# Nanobody designs against UPF0102 protein X474_05150

The target is UPF0102 protein X474_05150 from Desulfarculaceae.

Target sequence: MAGRIPQKRGTLAEKWVAAQLIKAGYTIEATNRRLGGGEIDIICLDGPVLVFLEVKSRSRNQYGLPEEAVDQHKRARLINAATAYLAQREGPVPLCRFDVAAVQMEQGRPQALRLIKDAFRPGD

Starting nanobody (VHH), numbered sequentially along the chain: QVQLQESGGGLVQAGGSLRLSCAASGNISNILFMGWYRQAPGKEREFVAGIFNIFTRYADSVKGRFTISRDNAKNTVYLQMNSLKPEDTAVYYCAAKLWGGSGYYWGQGTQVTVSS

All structures and outcomes here come from a structure prediction model, and no binding was measured.

## Design 1: F52R

F52R on the binder sends predicted binding sharply down from the starting design, which is the current lead. Phe52, in CDR2, rests against the target's Leu86, Ala87 and Val93. With arginine, the model cannot place the nanobody reliably, plausibly because a charged group suits this nonpolar patch poorly.

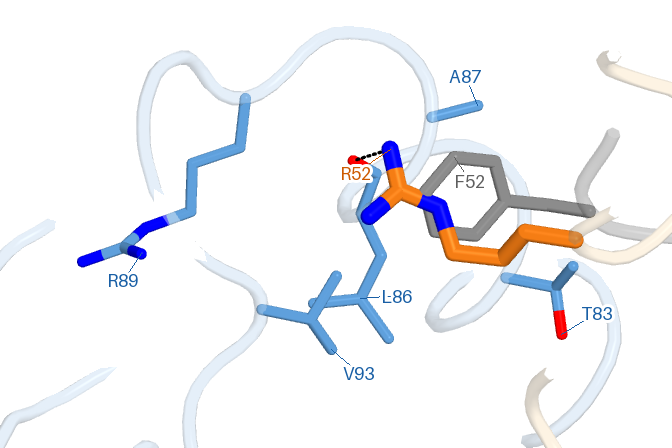
F52R near target Leu86, Ala87 and Val93, with the old side chain gray, the new one orange and target residues blue. The close-ups each come from a single predicted structure, whose polar contacts are dashed; the text counts only contacts that most of the models share.

## Design 2: F33Y and Y104F

In the F33Y/Y104F variant, the predicted interaction is greatly weakened. Binder Phe33 (CDR1) only grazes target Val93, while Tyr104 (CDR3) lies against that residue and hydrogen-bonds to its backbone. The changes add a hydroxyl to one ring and remove it from the other. No dependable pose results, and either change could be responsible.

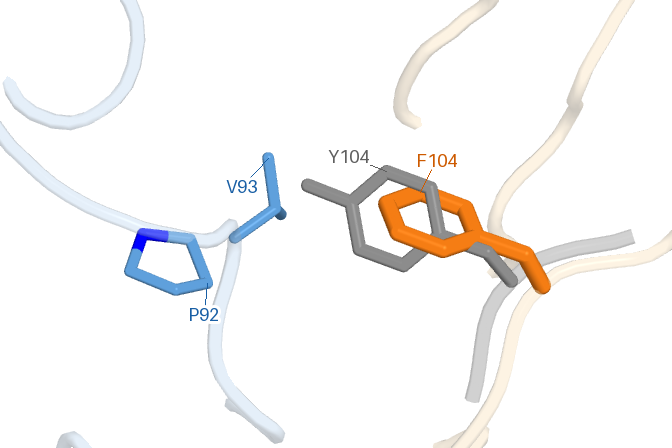
Y104F beside target Pro92 and Val93.

## Design 3: F33W and G100P

F33W with G100P probably impairs binding severely, according to the model, which finds no convincing complex. In the lead, binder Phe33 skims target Val93, and Gly100 (CDR3) skims Leu95 and Cys96. Tryptophan adds bulk, while proline stiffens the loop and removes a backbone NH, but their effects cannot be separated here.

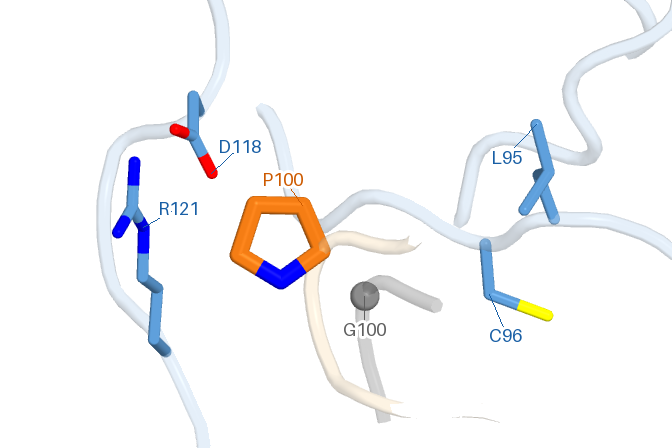
G100P near target Leu95 and Cys96.

## Design 4: F52W and F55L

F52W and F55L on the binder bring predicted binding far below the current lead. These CDR2 phenylalanines cover a target helix, Phe52 at Leu86 and Ala87, and Phe55 at Thr83, Ala84 and Ala87. Enlarging one ring and replacing the other leaves the pose uncertain, suggesting that hydrophobicity alone is not enough.

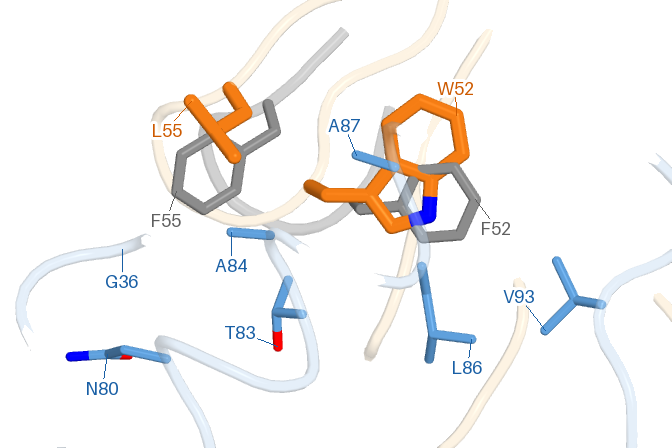
F52W and F55L with target Thr83, Ala84, Leu86, Ala87 and Val93.

## Design 5: W99M

In the W99M variant, the modelled interaction is much weaker, with no reliable docking. Binder Trp99, in CDR3, nestles among target Ile79, Leu86, Cys96, Phe98 and Pro122. Methionine is also nonpolar, but its thin, flexible chain probably cannot fill the space that a broad indole ring does.

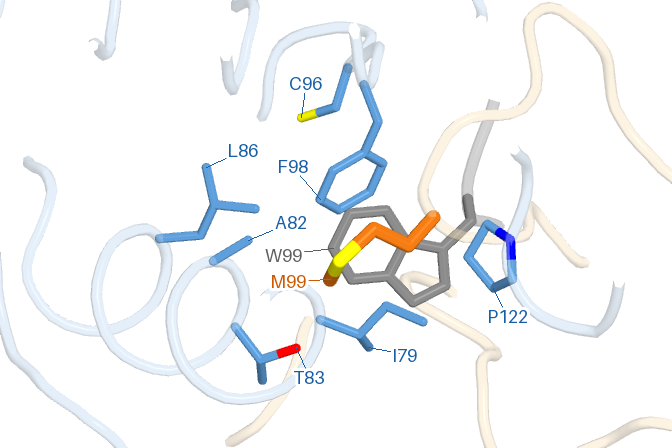
W99M among target Ile79, Leu86, Cys96, Phe98 and Pro122.

## Design 6: F33W and F52L

F33W with F52L is predicted to impair binding. Binder Trp33 meets target Val93 more fully than phenylalanine did, and Leu52 keeps Leu86 and Val93 while trading Ala87 for Thr83. Binder Asn30 gains contacts at Arg121 and Gly123, but Leu32 leaves Leu86 and Phe55 leaves Thr83 and Ala84. The looser hold on the helix may outweigh the gains.

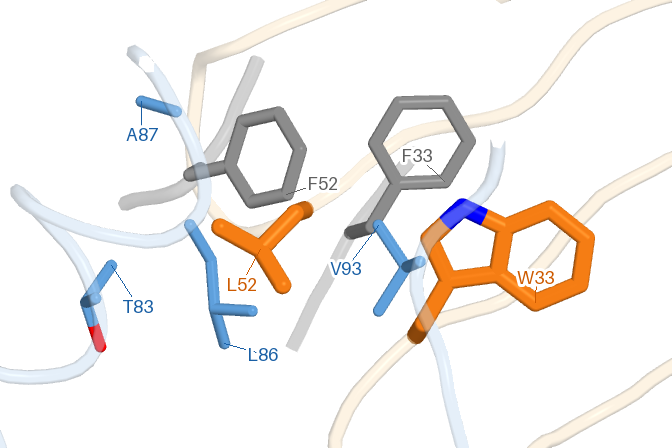
F52L and F33W with target Thr83, Leu86, Ala87 and Val93.

## Design 7: R57Y and G101M

R57Y and G101M on the binder lower predicted binding steeply. Arg57 (CDR2) hydrogen-bonds to the backbone of target Arg89 and lies against Glu90, while Gly101 (CDR3) brushes Leu95. The variant, which loses a positive charge and gains bulk in CDR3, has no trustworthy pose. The starting design remains the lead.

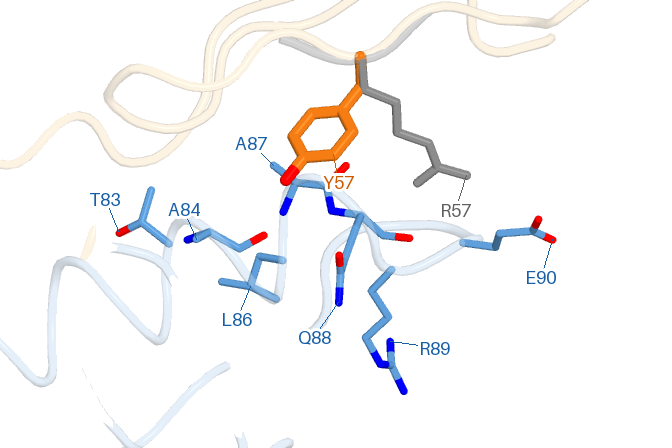
R57Y laid onto the earlier pose, near target Arg89 and Glu90.

## Design 8: Y104V

In the Y104V variant, the predicted interaction is strengthened. Binder Tyr104 touched target Val93 and bonded to its backbone, whereas valine only brushes Leu95, and the nanobody shifts. Binder Asn30 now reaches Arg121 and Gly123, the backbones of Gly100 and Gly101 hydrogen-bond with that of Cys96, and Arg57 bonds to the backbones of Leu86, Ala87 and Arg89.

Some helix contacts made by binder Leu32, Phe52 and Phe55 are lost. Even so, removing the large ring appears to let the nanobody settle into a better position. This design becomes the current lead, and Y104V is carried forward.

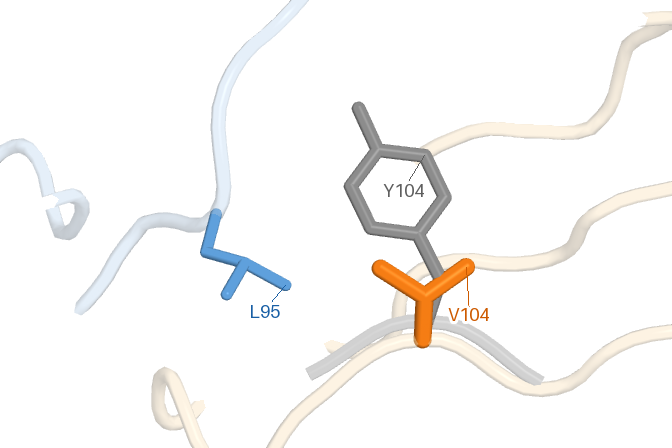
Y104V near target Leu95, with the old binder laid onto the new pose.

## Design 9: R57Y

R57Y probably impairs binding badly, as the model no longer settles on a pose. In the lead, binder Arg57 bonds to the backbone of target Leu86, Ala87 and Arg89, where the helix gives way to a loop. Carbonyls at a helix end favor positively charged donors, a role that a rigid, neutral tyrosine is unlikely to fill.

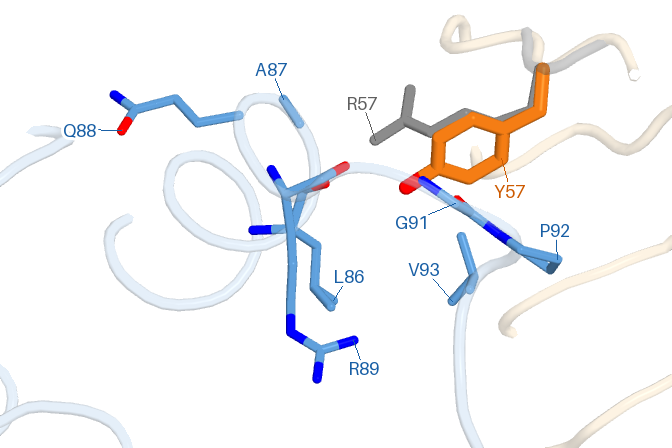
R57Y laid onto the earlier pose, near target Leu86, Ala87 and Arg89.

## Design 10: F52L

F52L on the binder drops predicted binding far below the current lead. Leucine keeps target Leu86 and Val93 but gives up Thr83, which binder Phe55 picks up. Framework Phe47 loses target Pro92, Arg57 loses its bond to Ala87, and Asn30 no longer rests on Gly123. Leucine's shape may unsettle the wider interface, though these modest losses do not fully explain the drop.

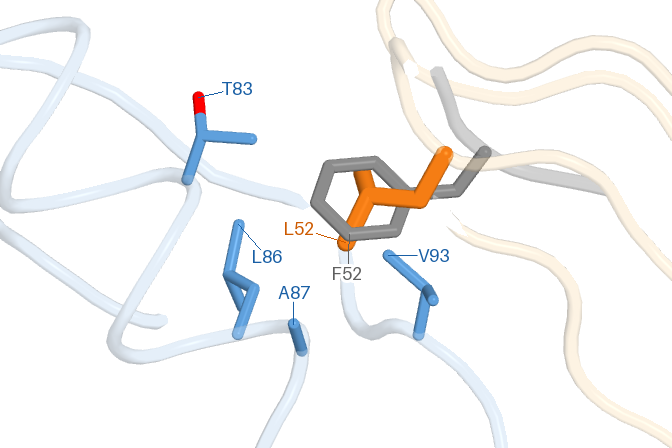
F52L with target Thr83, Leu86, Ala87 and Val93.

## Design 11: G100H and G101M

In the G100H/G101M variant, the computed interaction is greatly weakened. Both binder glycines made backbone hydrogen bonds with Cys96, on a target strand. Those bonds disappear: His100 lies against Arg121, and Met101 just reaches Leu95. Binder Leu32, Phe52 and Phe55 gain helix contacts, but these apparently cannot replace the pairing with the strand.

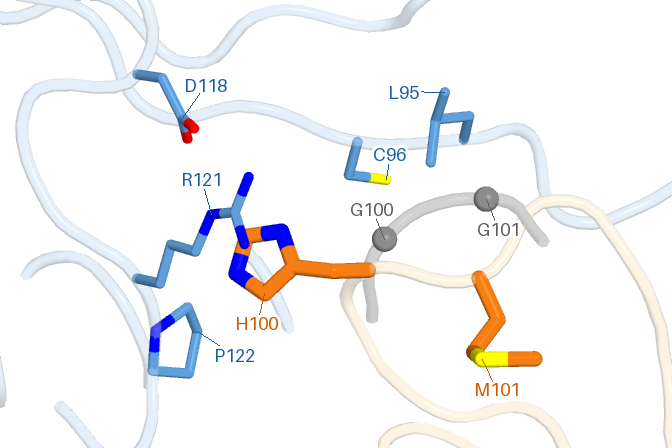
G100H and G101M near target Leu95, Cys96 and Arg121, with the old binder laid onto the new pose.

## Design 12: F33L

F33L is expected to impair binding. Leucine still touches target Val93, as the lead's Phe33 does, but binder Phe52 loses Val93 and Trp99 loses the target's own Phe52. New contacts from binder Arg57 to Gly91 and Val104 to Leu95 do not appear to compensate. The ring at 33 may help position its neighbors.

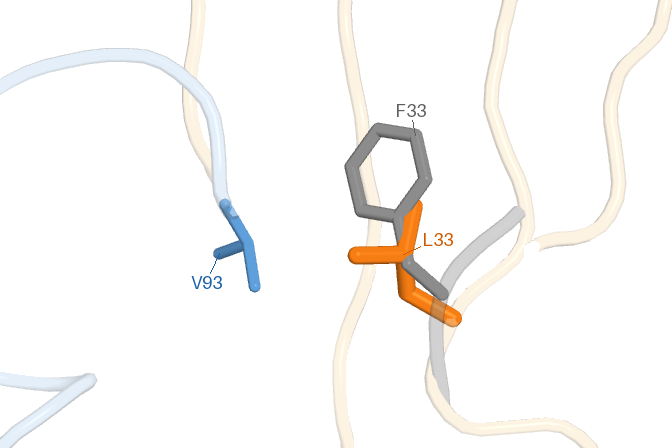
F33L beside target Val93.

## Design 13: R57V

R57V on the binder takes predicted binding sharply down, leaving no credible pose. Valine's short, nonpolar side chain cannot reproduce arginine's hydrogen bonds to the backbone of target Leu86, Ala87 and Arg89. As with tyrosine, the loss of a long, charged donor is the likely cause.

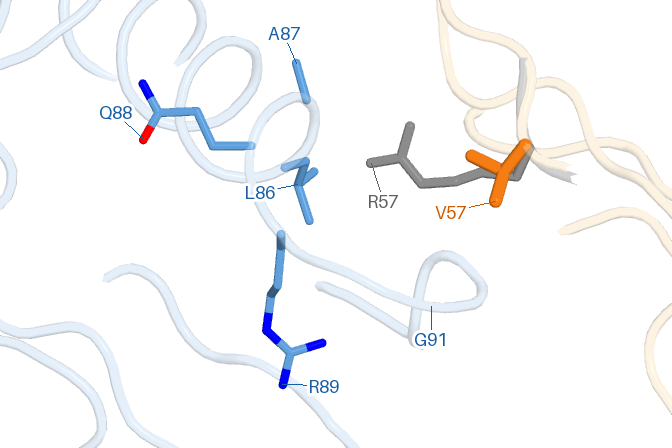
R57V laid onto the earlier pose, near target Leu86, Ala87 and Arg89.

## Design 14: G101R

In the G101R variant, the predicted interaction is far weaker. Binder Gly101's backbone bond with target Cys96 gives way to a glancing contact with Leu95. Binder Asn30 also loses Arg121 and Gly123, although Leu32, Phe52 and Phe55 regain helix contacts. This roughly reverses the gains and losses of Y104V, suggesting that the shifted pose needs glycine's small size or flexibility here.

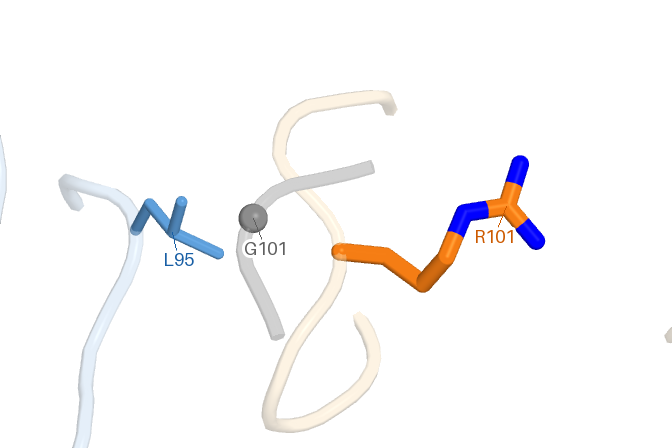
G101R near target Leu95, with the old binder laid onto the new pose.

## Design 15: F52V

F52V probably makes little difference to binding in the model. Valine keeps target Val93 but releases Thr83 and Leu86, and binder Asn53 also loses Thr83. Binder Phe55 takes up Thr83, Leu86 and Val93, apparently covering for the missing ring. Since leucine fares much worse, size alone does not explain this position. The lead keeps Phe52.

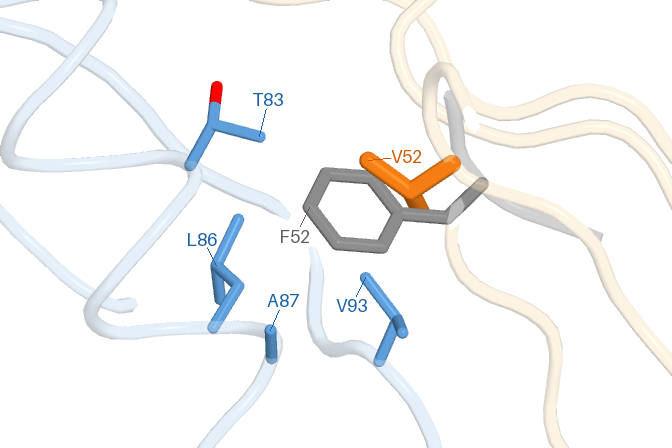
F52V with target Thr83, Leu86, Ala87 and Val93.

## Design 16: N30S and K97P

N30S and K97P on the binder put predicted binding far below the current lead. Asn30 (CDR1) touches target Arg121 and hydrogen-bonds to Gly123 and Asp124, while the shorter serine makes no lasting contact. Lys97 (CDR3) bonds to the backbone of Val93 and lies against Leu95, while proline merely grazes Leu95. Two polar anchors go at once, so the share of each is unknown.

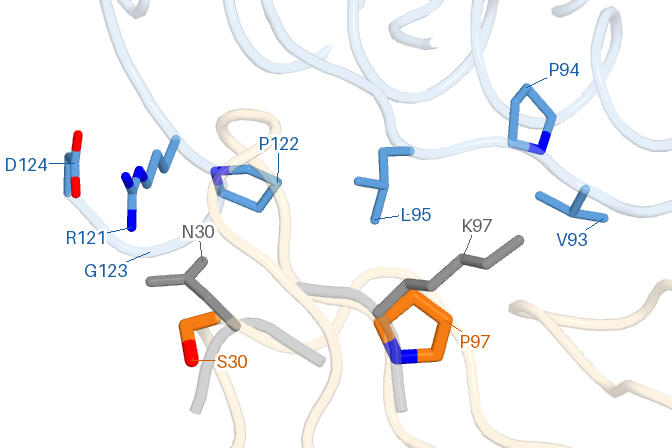
N30S and K97P with target Val93, Leu95, Arg121, Gly123 and Asp124.

## Design 17: I54R and R57K

In the I54R/R57K variant, the predicted interaction is strengthened. Binder Ile54 (CDR2) had no stable target contact, and Arg54 only brushes Asn80. Lys57 keeps the backbone bonds to Leu86 and Arg89, adds one to Gly91, and rests against Ala87 instead of bonding to it. Binder Leu32 regains Leu86, Phe52 regains Ala87, and Asn53 hydrogen-bonds to Thr83.

Lysine's compact charged tip may fit the end of the helix well, but neither change is tested alone. Both are carried forward.

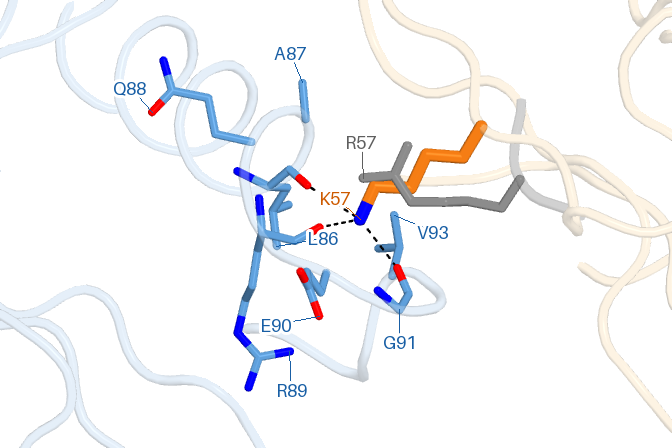
R57K with target Leu86, Ala87, Arg89 and Gly91.

## Final design

The best design overall combines I54R, R57K and Y104V. Its modelled interface is confident, and it is predicted to bind far better than the starting nanobody.

Final sequence: QVQLQESGGGLVQAGGSLRLSCAASGNISNILFMGWYRQAPGKEREFVAGIFNRFTKYADSVKGRFTISRDNAKNTVYLQMNSLKPEDTAVYYCAAKLWGGSGVYWGQGTQVTVSS

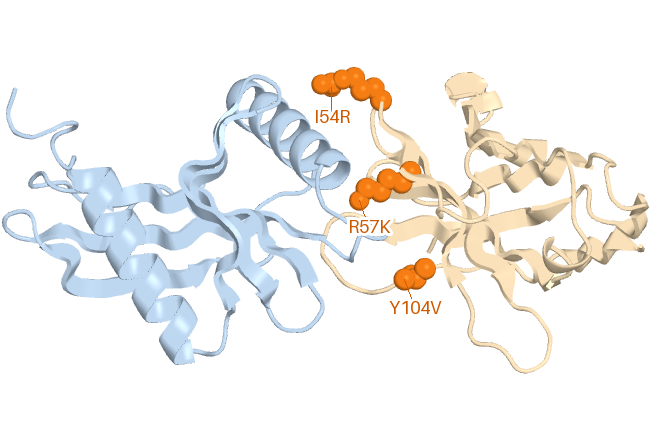
The final complex, with the target pale blue, the binder pale orange and the side chains that differ from the start as orange spheres.

## What the target wants from a binder

The predictions favor nonpolar cover for the target's Thr83–Ala87 helix and Val93, supplied by binder Leu32, Phe33, Phe52 and Phe55. At position 52, phenylalanine or valine serves, while leucine and arginine fare badly. Trp99 supplies a large aromatic ring near target Cys96, Phe98 and Pro122, where methionine falls short.

They also favor hydrogen bonds to the target's backbone. Position 57 suits a long, positively charged donor, lysine or arginine, at the helix end. Glycines at 100 and 101 pair with Cys96, and valine in place of tyrosine at 104 appears to allow that approach. Lys97 and Asn30 bond to Val93 and Gly123, though they are only tested together.

The changes to avoid, on these predictions, are tyrosine or valine at 57, leucine at 33 or 52, arginine at 52, a smaller side chain such as methionine at 99, and bulky residues in place of the paired CDR3 glycines.